# Shaping a nanobody against a BppU N-terminal domain protein

The starting design is a nanobody that lays its CDR2 and CDR3 loops against the strands of a BppU N-terminal domain-containing protein from Defluviimonas. All structures here are computer models, and every effect on binding is predicted from them rather than measured.

Target sequence: MQFEIKQGEDLVIDFTRRDAAGVPVDISGDTITSKVAMRDFSGDLTTAKVNAAAGQGRLTASAAETATWPAATLEADVKFDGGAGQVRKSKTFRIKVTKGPTP

Starting nanobody: QVKLEESGGGLVQAGRSLRLSCAASEHLSSIFLMGWFRQAPGKERESVAVIGTGSGLRSYADSVKGRFTISRDNAKKTLYLQMNSLKPEDTAVYYCAAEESLFSDELSWGQGTQVTVSS

Folding the sequences together gives this model.
Amino acid sequence: MQFEIKQGEDLVIDFTRRDAAGVPVDISGDTITSKVAMRDFSGDLTTAKVNAAAGQGRLTASAAETATWPAATLEADVKFDGGAGQVRKSKTFRIKVTKGPTP
Amino acid sequence: QVKLEESGGGLVQAGRSLRLSCAASEHLSSIFLMGWFRQAPGKERESVAVIGTGSGLRSYADSVKGRFTISRDNAKKTLYLQMNSLKPEDTAVYYCAAEESLFSDELSWGQGTQVTVSS
């Protein structure tokens, strides 16, 4: 499954970081970063900790930012940096960007 | 592991409407992606509609665009599929699916609900 948006829509992705047993993992101590990319394009997703003790975070891009994205399938991931020996990346997930008739 | 339970399937005449429901054991905001799939006899299971968290992110198979609408009610922990203008080729077992984790592509599946569209 993949996300799909039109250019110029606000993007909000909620997530819960979980361990291998599916239990929420405390993200209070992590530095969280996220990028979207394809060939010849790279952008940032803004990250926030919504309920860090319960592993809950959010990725956002504004309507103004997504208006500049290419109409293509972008790849994205999330990096959780807890310091030395504690760096983990999510799977690569996809965001399909389309262009609608309304600007 | 999220548990999913579909309901609302049945026998319906072509041109009519049906709404499927999927009850989830967790808040929908904690689930990364949700969707509806279907499997007709002798065919592979196919994606019908997908909805993301947080924004109005929705995607549809070309065969159902303009006829089907995916939606959710976070308060009721329920995913919906509104199926309008049903055709005999929409006859299938419909499955609710959830992708819980940022670290795995593993899907959780419901047991399925039969939809049969008579001409």

Numbering runs sequentially along each chain, without antibody conventions. The nanobody's Phe32 (CDR1), Leu57 (CDR2) and Leu102 (CDR3) rest on a hydrophobic target surface that includes Phe3, Ile13, Phe15 and Phe93. Its acidic side chains pair with target Arg18 and Lys91. Each mutant is built from and compared with the incumbent, the best design so far.

## 1. What does L33A + E99D + F103Q do?

Predicted affinity increases, and this mutant becomes the incumbent. In CDR1, Ala33 keeps target Phe3 but releases Met1 and Gln2. In CDR3, the shorter Asp99 preserves the salt bridge to target Lys91, while Gln103 only grazes the pocket around target Arg17 and Phe80 where phenylalanine packed. The nanobody's Leu102 gains target Val78, but two salt bridges elsewhere disappear, so the contacts do not readily explain the improvement.

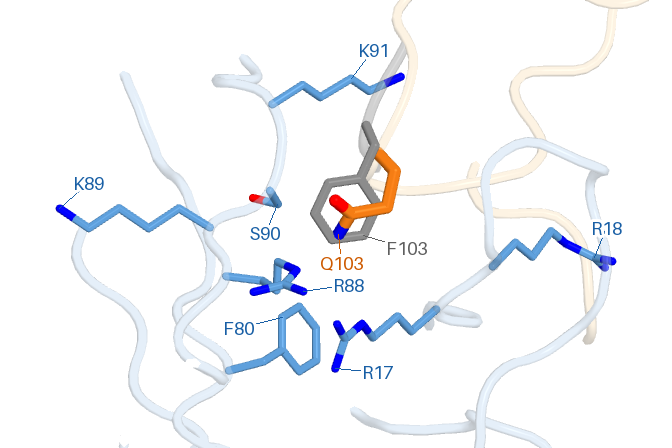
F103Q near target Arg17, Arg18 and Phe80, with the old side chain gray, the new one orange and target residues blue. Here and below, any dashes link polar atoms that lie close in one sampled model; the text counts only contacts that most of the models share.

## 2. How does G54N + S59D + A98M fare?

It is expected to hurt binding. In CDR2, Asn54 trades glycine's hydrogen bond with target Asp14 for one to Val12's backbone. Asp59 loses serine's bond to the target's Gln2 backbone and brings a negative charge close to Glu4, a plausible source of repulsion. CDR3's Met98, like alanine, hardly reaches target Met1.

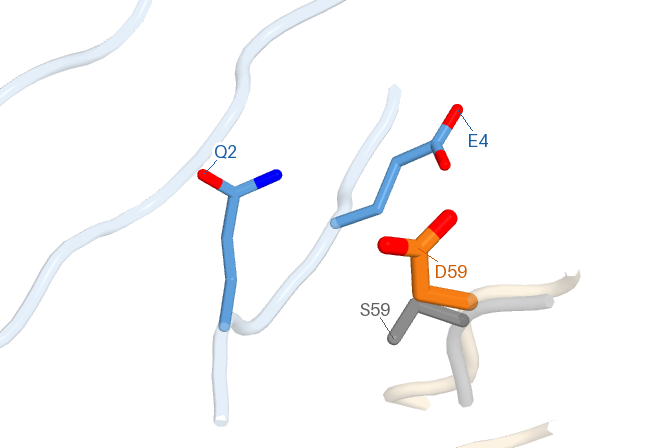
S59D beside target Gln2 and Glu4.

## 3. What happens with L57Y + S59Y?

Predicted affinity decreases. Tyr57 keeps target Phe3 and Ile5 but loses Leu11, and Tyr59 rests on target Glu4 without serine's hydrogen bond to Gln2. Two rigid rings may fit this stretch of CDR2 less well than the smaller originals.

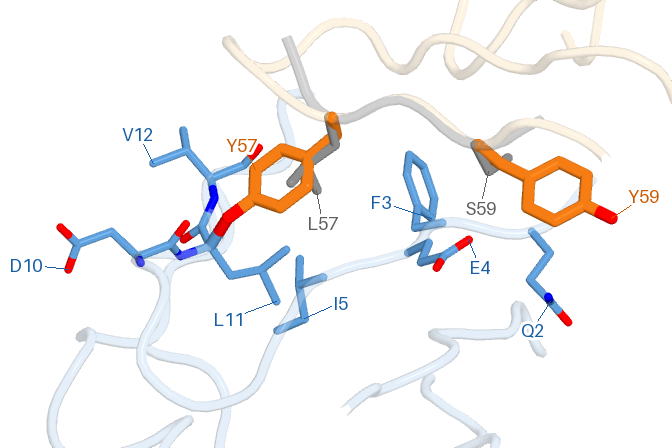
L57Y + S59Y by target Phe3, Glu4, Ile5 and Leu11.

## 4. What comes of F32V + G54D + Q103R?

Predicted affinity falls sharply. No reliable bound arrangement emerges, so only the old contacts offer clues. Valine shrinks the ring that spanned target Phe3, Ile13, Phe15 and Phe93. Asp54 could repel target Asp14, and Arg103 could repel target Arg17 and Arg18.

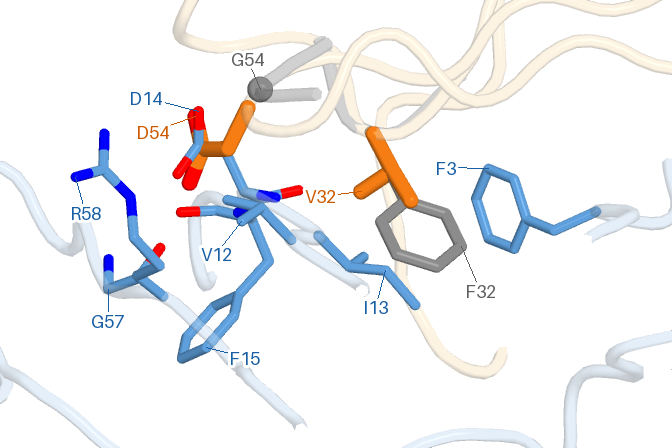
F32V + G54D laid onto the incumbent's pose, near target Phe3, Ile13, Asp14 and Phe15.

## 5. What is the effect of G54W + A97Y + L102S?

A large loss of affinity is predicted, and the model cannot place the mutant confidently. Leu102 sat against target Phe15, Val78 and Phe93, a greasy surface that small, polar serine would cover poorly. Trp54, where glycine bonded to target Asp14, and Tyr97, in CDR3 near target Met1, may also crowd their surroundings.

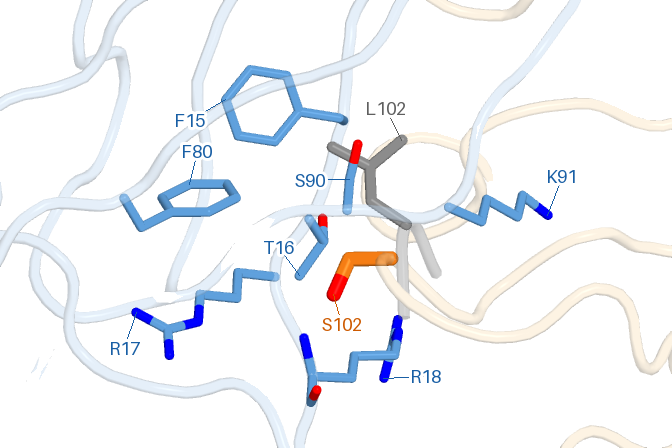
L102S laid onto the incumbent's pose, near target Phe15, Ser90 and Lys91.

## 6. How does R58T + L107E compare?

The pair is expected to help and is carried forward. CDR3's Glu107 replaces leucine's packing on target Met1 with a hydrogen bond to its backbone. In CDR2, Arg58 only brushed target Glu4, and threonine makes no lasting contact. Nearby, the nanobody's Val50 gains target Phe3, and Ser55 and Ser59 bond to target Asp14 and Glu4. CDR2 may be settling better, although Thr53 loses a bond and Phe32 some packing.

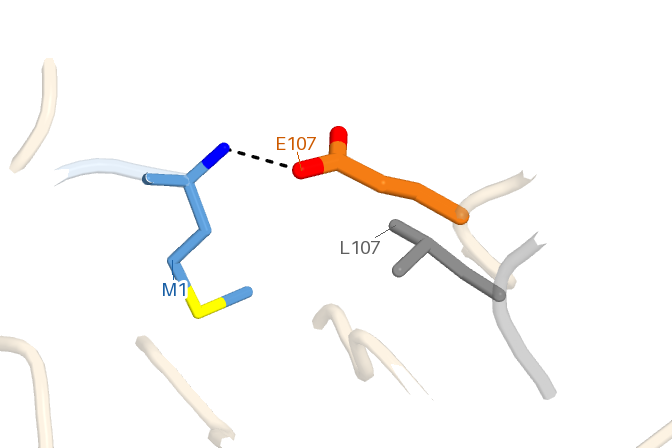
L107E beside target Met1.

## 7. What does S30A + L102V bring?

Predicted affinity drops steeply. In CDR1, Ala30 retains the backbone hydrogen bond to target Arg18. Val102 keeps its backbone pairing with target Lys91 but no longer reaches Phe93, and CDR2's newly gained contacts vanish. The shorter side chain at 102 is the likelier cause, though it is not tested alone.

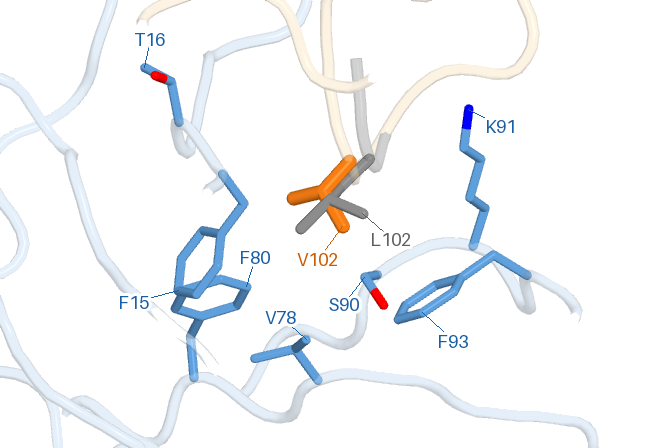
L102V among target Phe15, Ser90, Lys91 and Phe93.

## 8. Where does A33T + A98Q lead?

These swaps are expected to hurt badly, and no dependable complex is found. Ala33 packed on target Phe3, while Ala98 lay just within reach of target Met1. Larger polar groups may be awkward here, but size alone is a weak explanation, since the starting design accommodates leucine at 33.

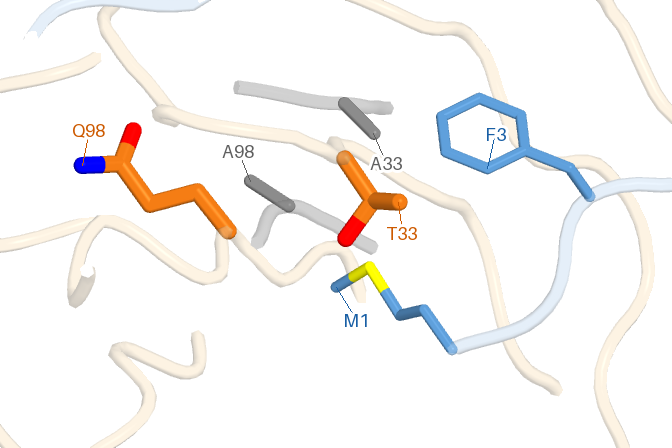
A33T + A98Q with target Met1 and Phe3.

## 9. What follows from S101I + L102A?

Predicted affinity decreases greatly, with the mutant's placement left uncertain. Ser101 held target Lys91 through its backbone, which isoleucine could do in principle. Alanine, however, removes most of the side chain that covered target Phe15 and Phe93. Every reduction of Leu102 so far accompanies a large predicted loss, suggesting that its reach matters.

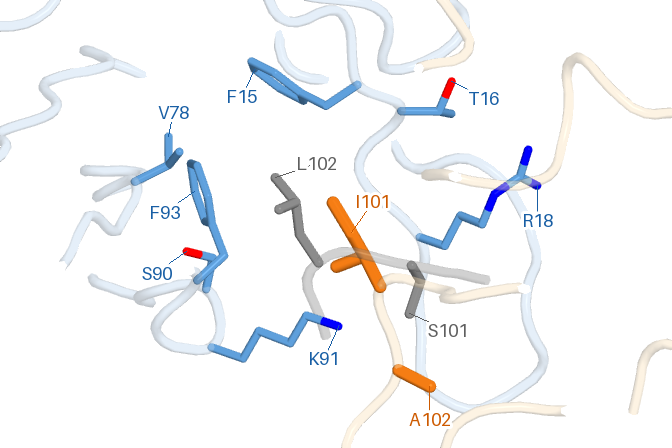
S101I + L102A laid onto the incumbent's pose, near target Phe15, Lys91 and Phe93.

## 10. What does S30G + S104K change?

Binding is predicted to weaken. Both positions keep their backbone bonds, to target Arg18 and Lys91 respectively, and CDR3's Lys104 adds packing and a hydrogen bond at target Ala20. Yet the nanobody's Ser59 loses its bond to target Glu4, and Asp105 leaves target Lys91. Glycine's flexibility, or added positive charge near a basic patch, may outweigh the gains.

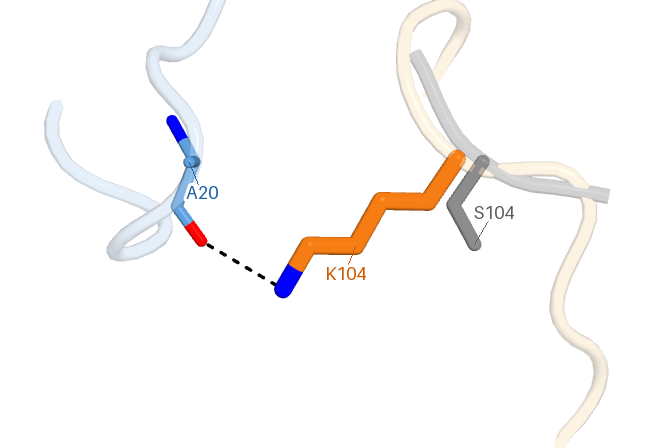
S104K beside target Ala20.

## 11. How does G54Y + D99E perform?

Predicted affinity plunges, and the model settles on no convincing pose. Asp99 touched target Met1 and paired with Lys91, but glutamate made that same salt bridge in the starting design. Suspicion therefore leans toward Tyr54. Glycine there scarcely touched target Asp14, so its value may lie in permitting a tight CDR2 turn.

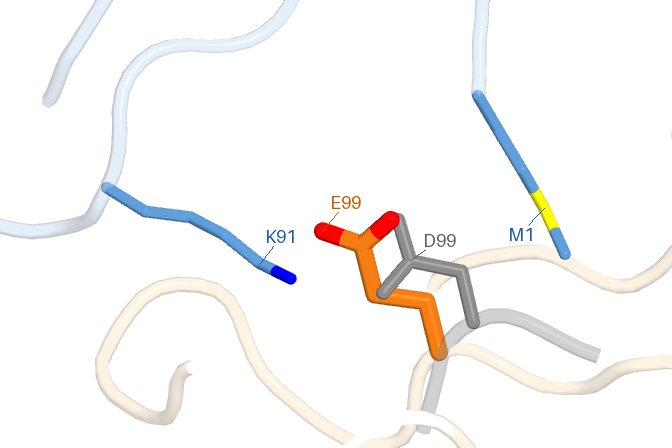
D99E with target Met1 and Lys91.

## 12. What results from G52L + L57M?

Predicted affinity increases, giving a new incumbent. In CDR2, Gly52 hardly met target Phe3, whereas leucine packs on both Phe3 and Ile13. Flexible Met57 lies across target Phe3, Leu11 and Val12, giving up Ile5 and a backbone bond to Val12. The nanobody's Phe32 regains target Phe93 while it and Ala33 leave Phe3. Filling the hydrophobic space beside CDR2 plausibly explains the gain.

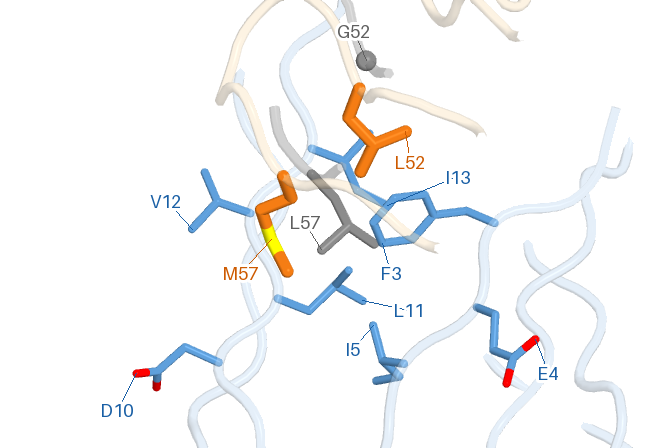
G52L + L57M among target Phe3, Leu11, Val12 and Ile13.

## 13. What happens with F32D + A33T?

A severe decrease in affinity is predicted, with no trustworthy pose. Phe32 covered target Ile13, Phe15 and Phe93, and burying aspartate's charge there would probably be costly. Thr33, replacing an alanine that now only skims target Met1, also appeared in mutant 8 and may share the blame.

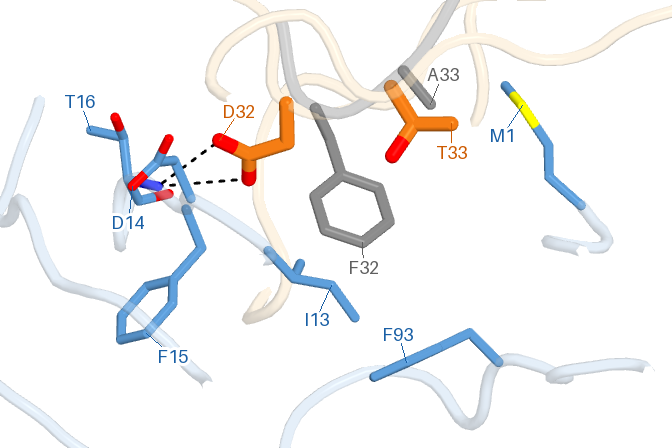
F32D + A33T near target Met1, Ile13, Phe15 and Phe93.

## 14. How does M57L + Q103F turn out?

Restoring these starting residues is expected to hurt. Leu57 touches the same target residues as methionine. Phe103 adds packing on target Thr16, Phe80 and Ser90 but cannot make glutamine's hydrogen bond to the Arg18 backbone, which may matter more. The nanobody's Phe32 also loses target Phe93, and its Lys65 approaches the like-charged target Lys6.

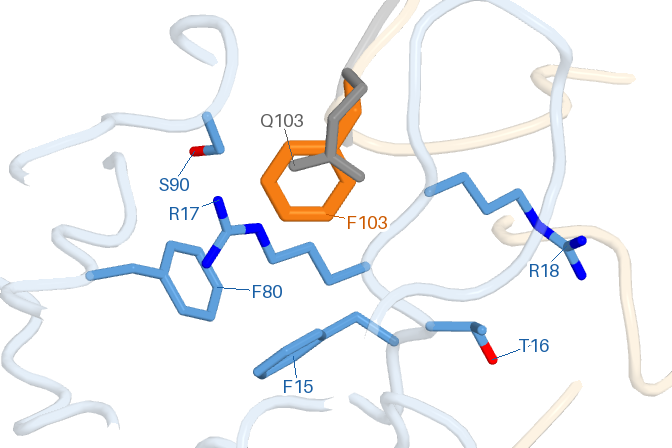
Q103F among target Thr16, Arg17, Arg18 and Phe80.

## 15. What does L52I + T58R + Q103F do?

Predicted affinity decreases markedly. Ile52 still packs on target Phe3 and Ile13, and Arg58 only grazes Phe3. Phe103 again forfeits the bond to target Arg18, with the same changes elsewhere as in mutant 14. Isoleucine's branching or arginine's bulk might deepen the loss, but the contacts do not account for its size.

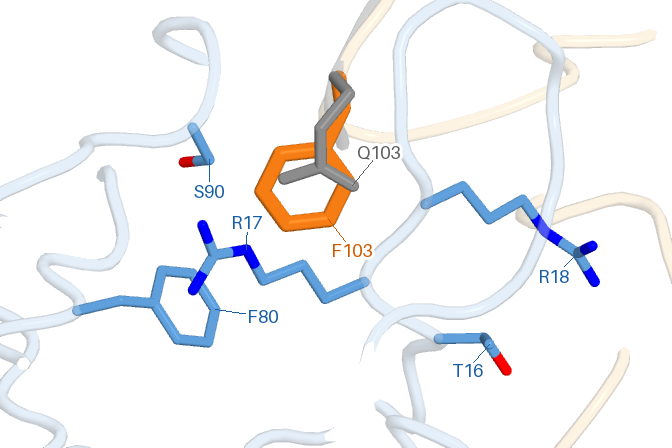
Q103F near target Arg17, Arg18, Phe80 and Ser90.

## 16. What comes of V50T + S55K + S104I?

The combination is expected to hurt considerably. In CDR2, polar Thr50 gains a hydrogen bond to the target's Gln2 backbone but loses Phe3. Lys55 still touches target Val12, yet lacks serine's bonds to Val12 and Asp14. Ile104 keeps the backbone bond to target Lys91, so the damage probably lies in CDR2.

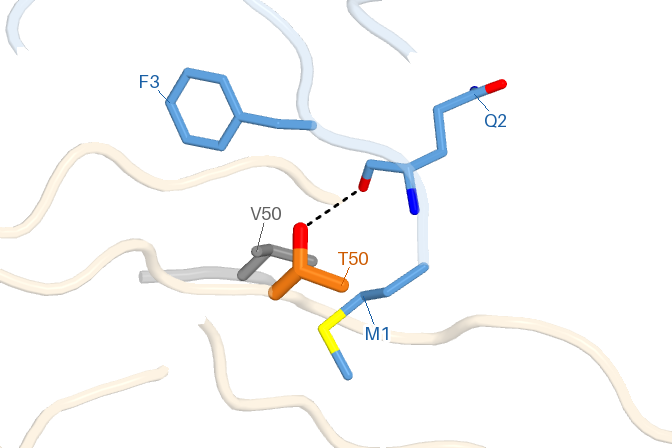
V50T beside target Met1, Gln2 and Phe3.

## What this target wants from a binder

Mutant 12 is the best design overall, with a confidently modelled interface and much higher predicted affinity than the start. It carries L33A + G52L + L57M + R58T + E99D + F103Q + L107E.

Final nanobody: QVKLEESGGGLVQAGRSLRLSCAASEHLSSIFAMGWFRQAPGKERESVAVILTGSGMTSYADSVKGRFTISRDNAKKTLYLQMNSLKPEDTAVYYCAADESLQSDEESWGQGTQVTVSS

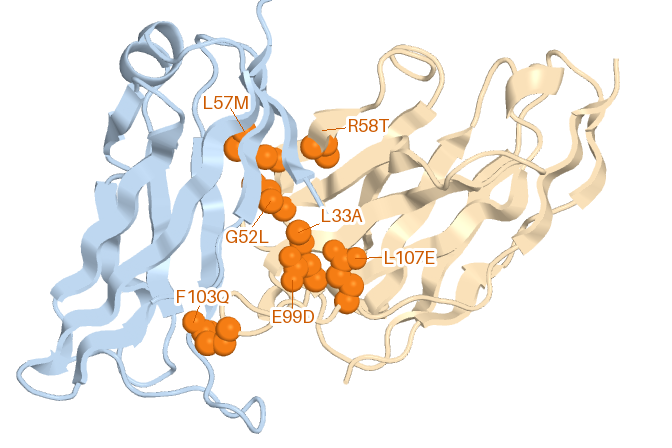
The whole final complex, with the target pale blue, the nanobody pale orange and side chains that differ from the start as orange spheres.

Because the swaps come in groups, individual preferences are inferences. The predictions favor continuous hydrophobic cover. The nanobody's aromatic Phe32 and full-length Leu102 share target Phe15 and Phe93, while Val50, Leu52 and Met57 surround target Phe3.

Around that core, they favor polar groups that meet the target's backbone: Ser55 at Val12, Ser59 at Glu4, Gln103 at Arg18 and Glu107 at Met1. Target Lys91 is held by the nanobody's acidic Asp99 and by the backbone at positions 101, 102 and 104.

The predictions argue against shrinking nanobody residues 32 or 102, replacing Gly54, putting threonine at 33, or adding negative charge beside target Glu4. They also disfavor trading the hydrogen bonds at nanobody positions 55, 59 and 103 for bulk.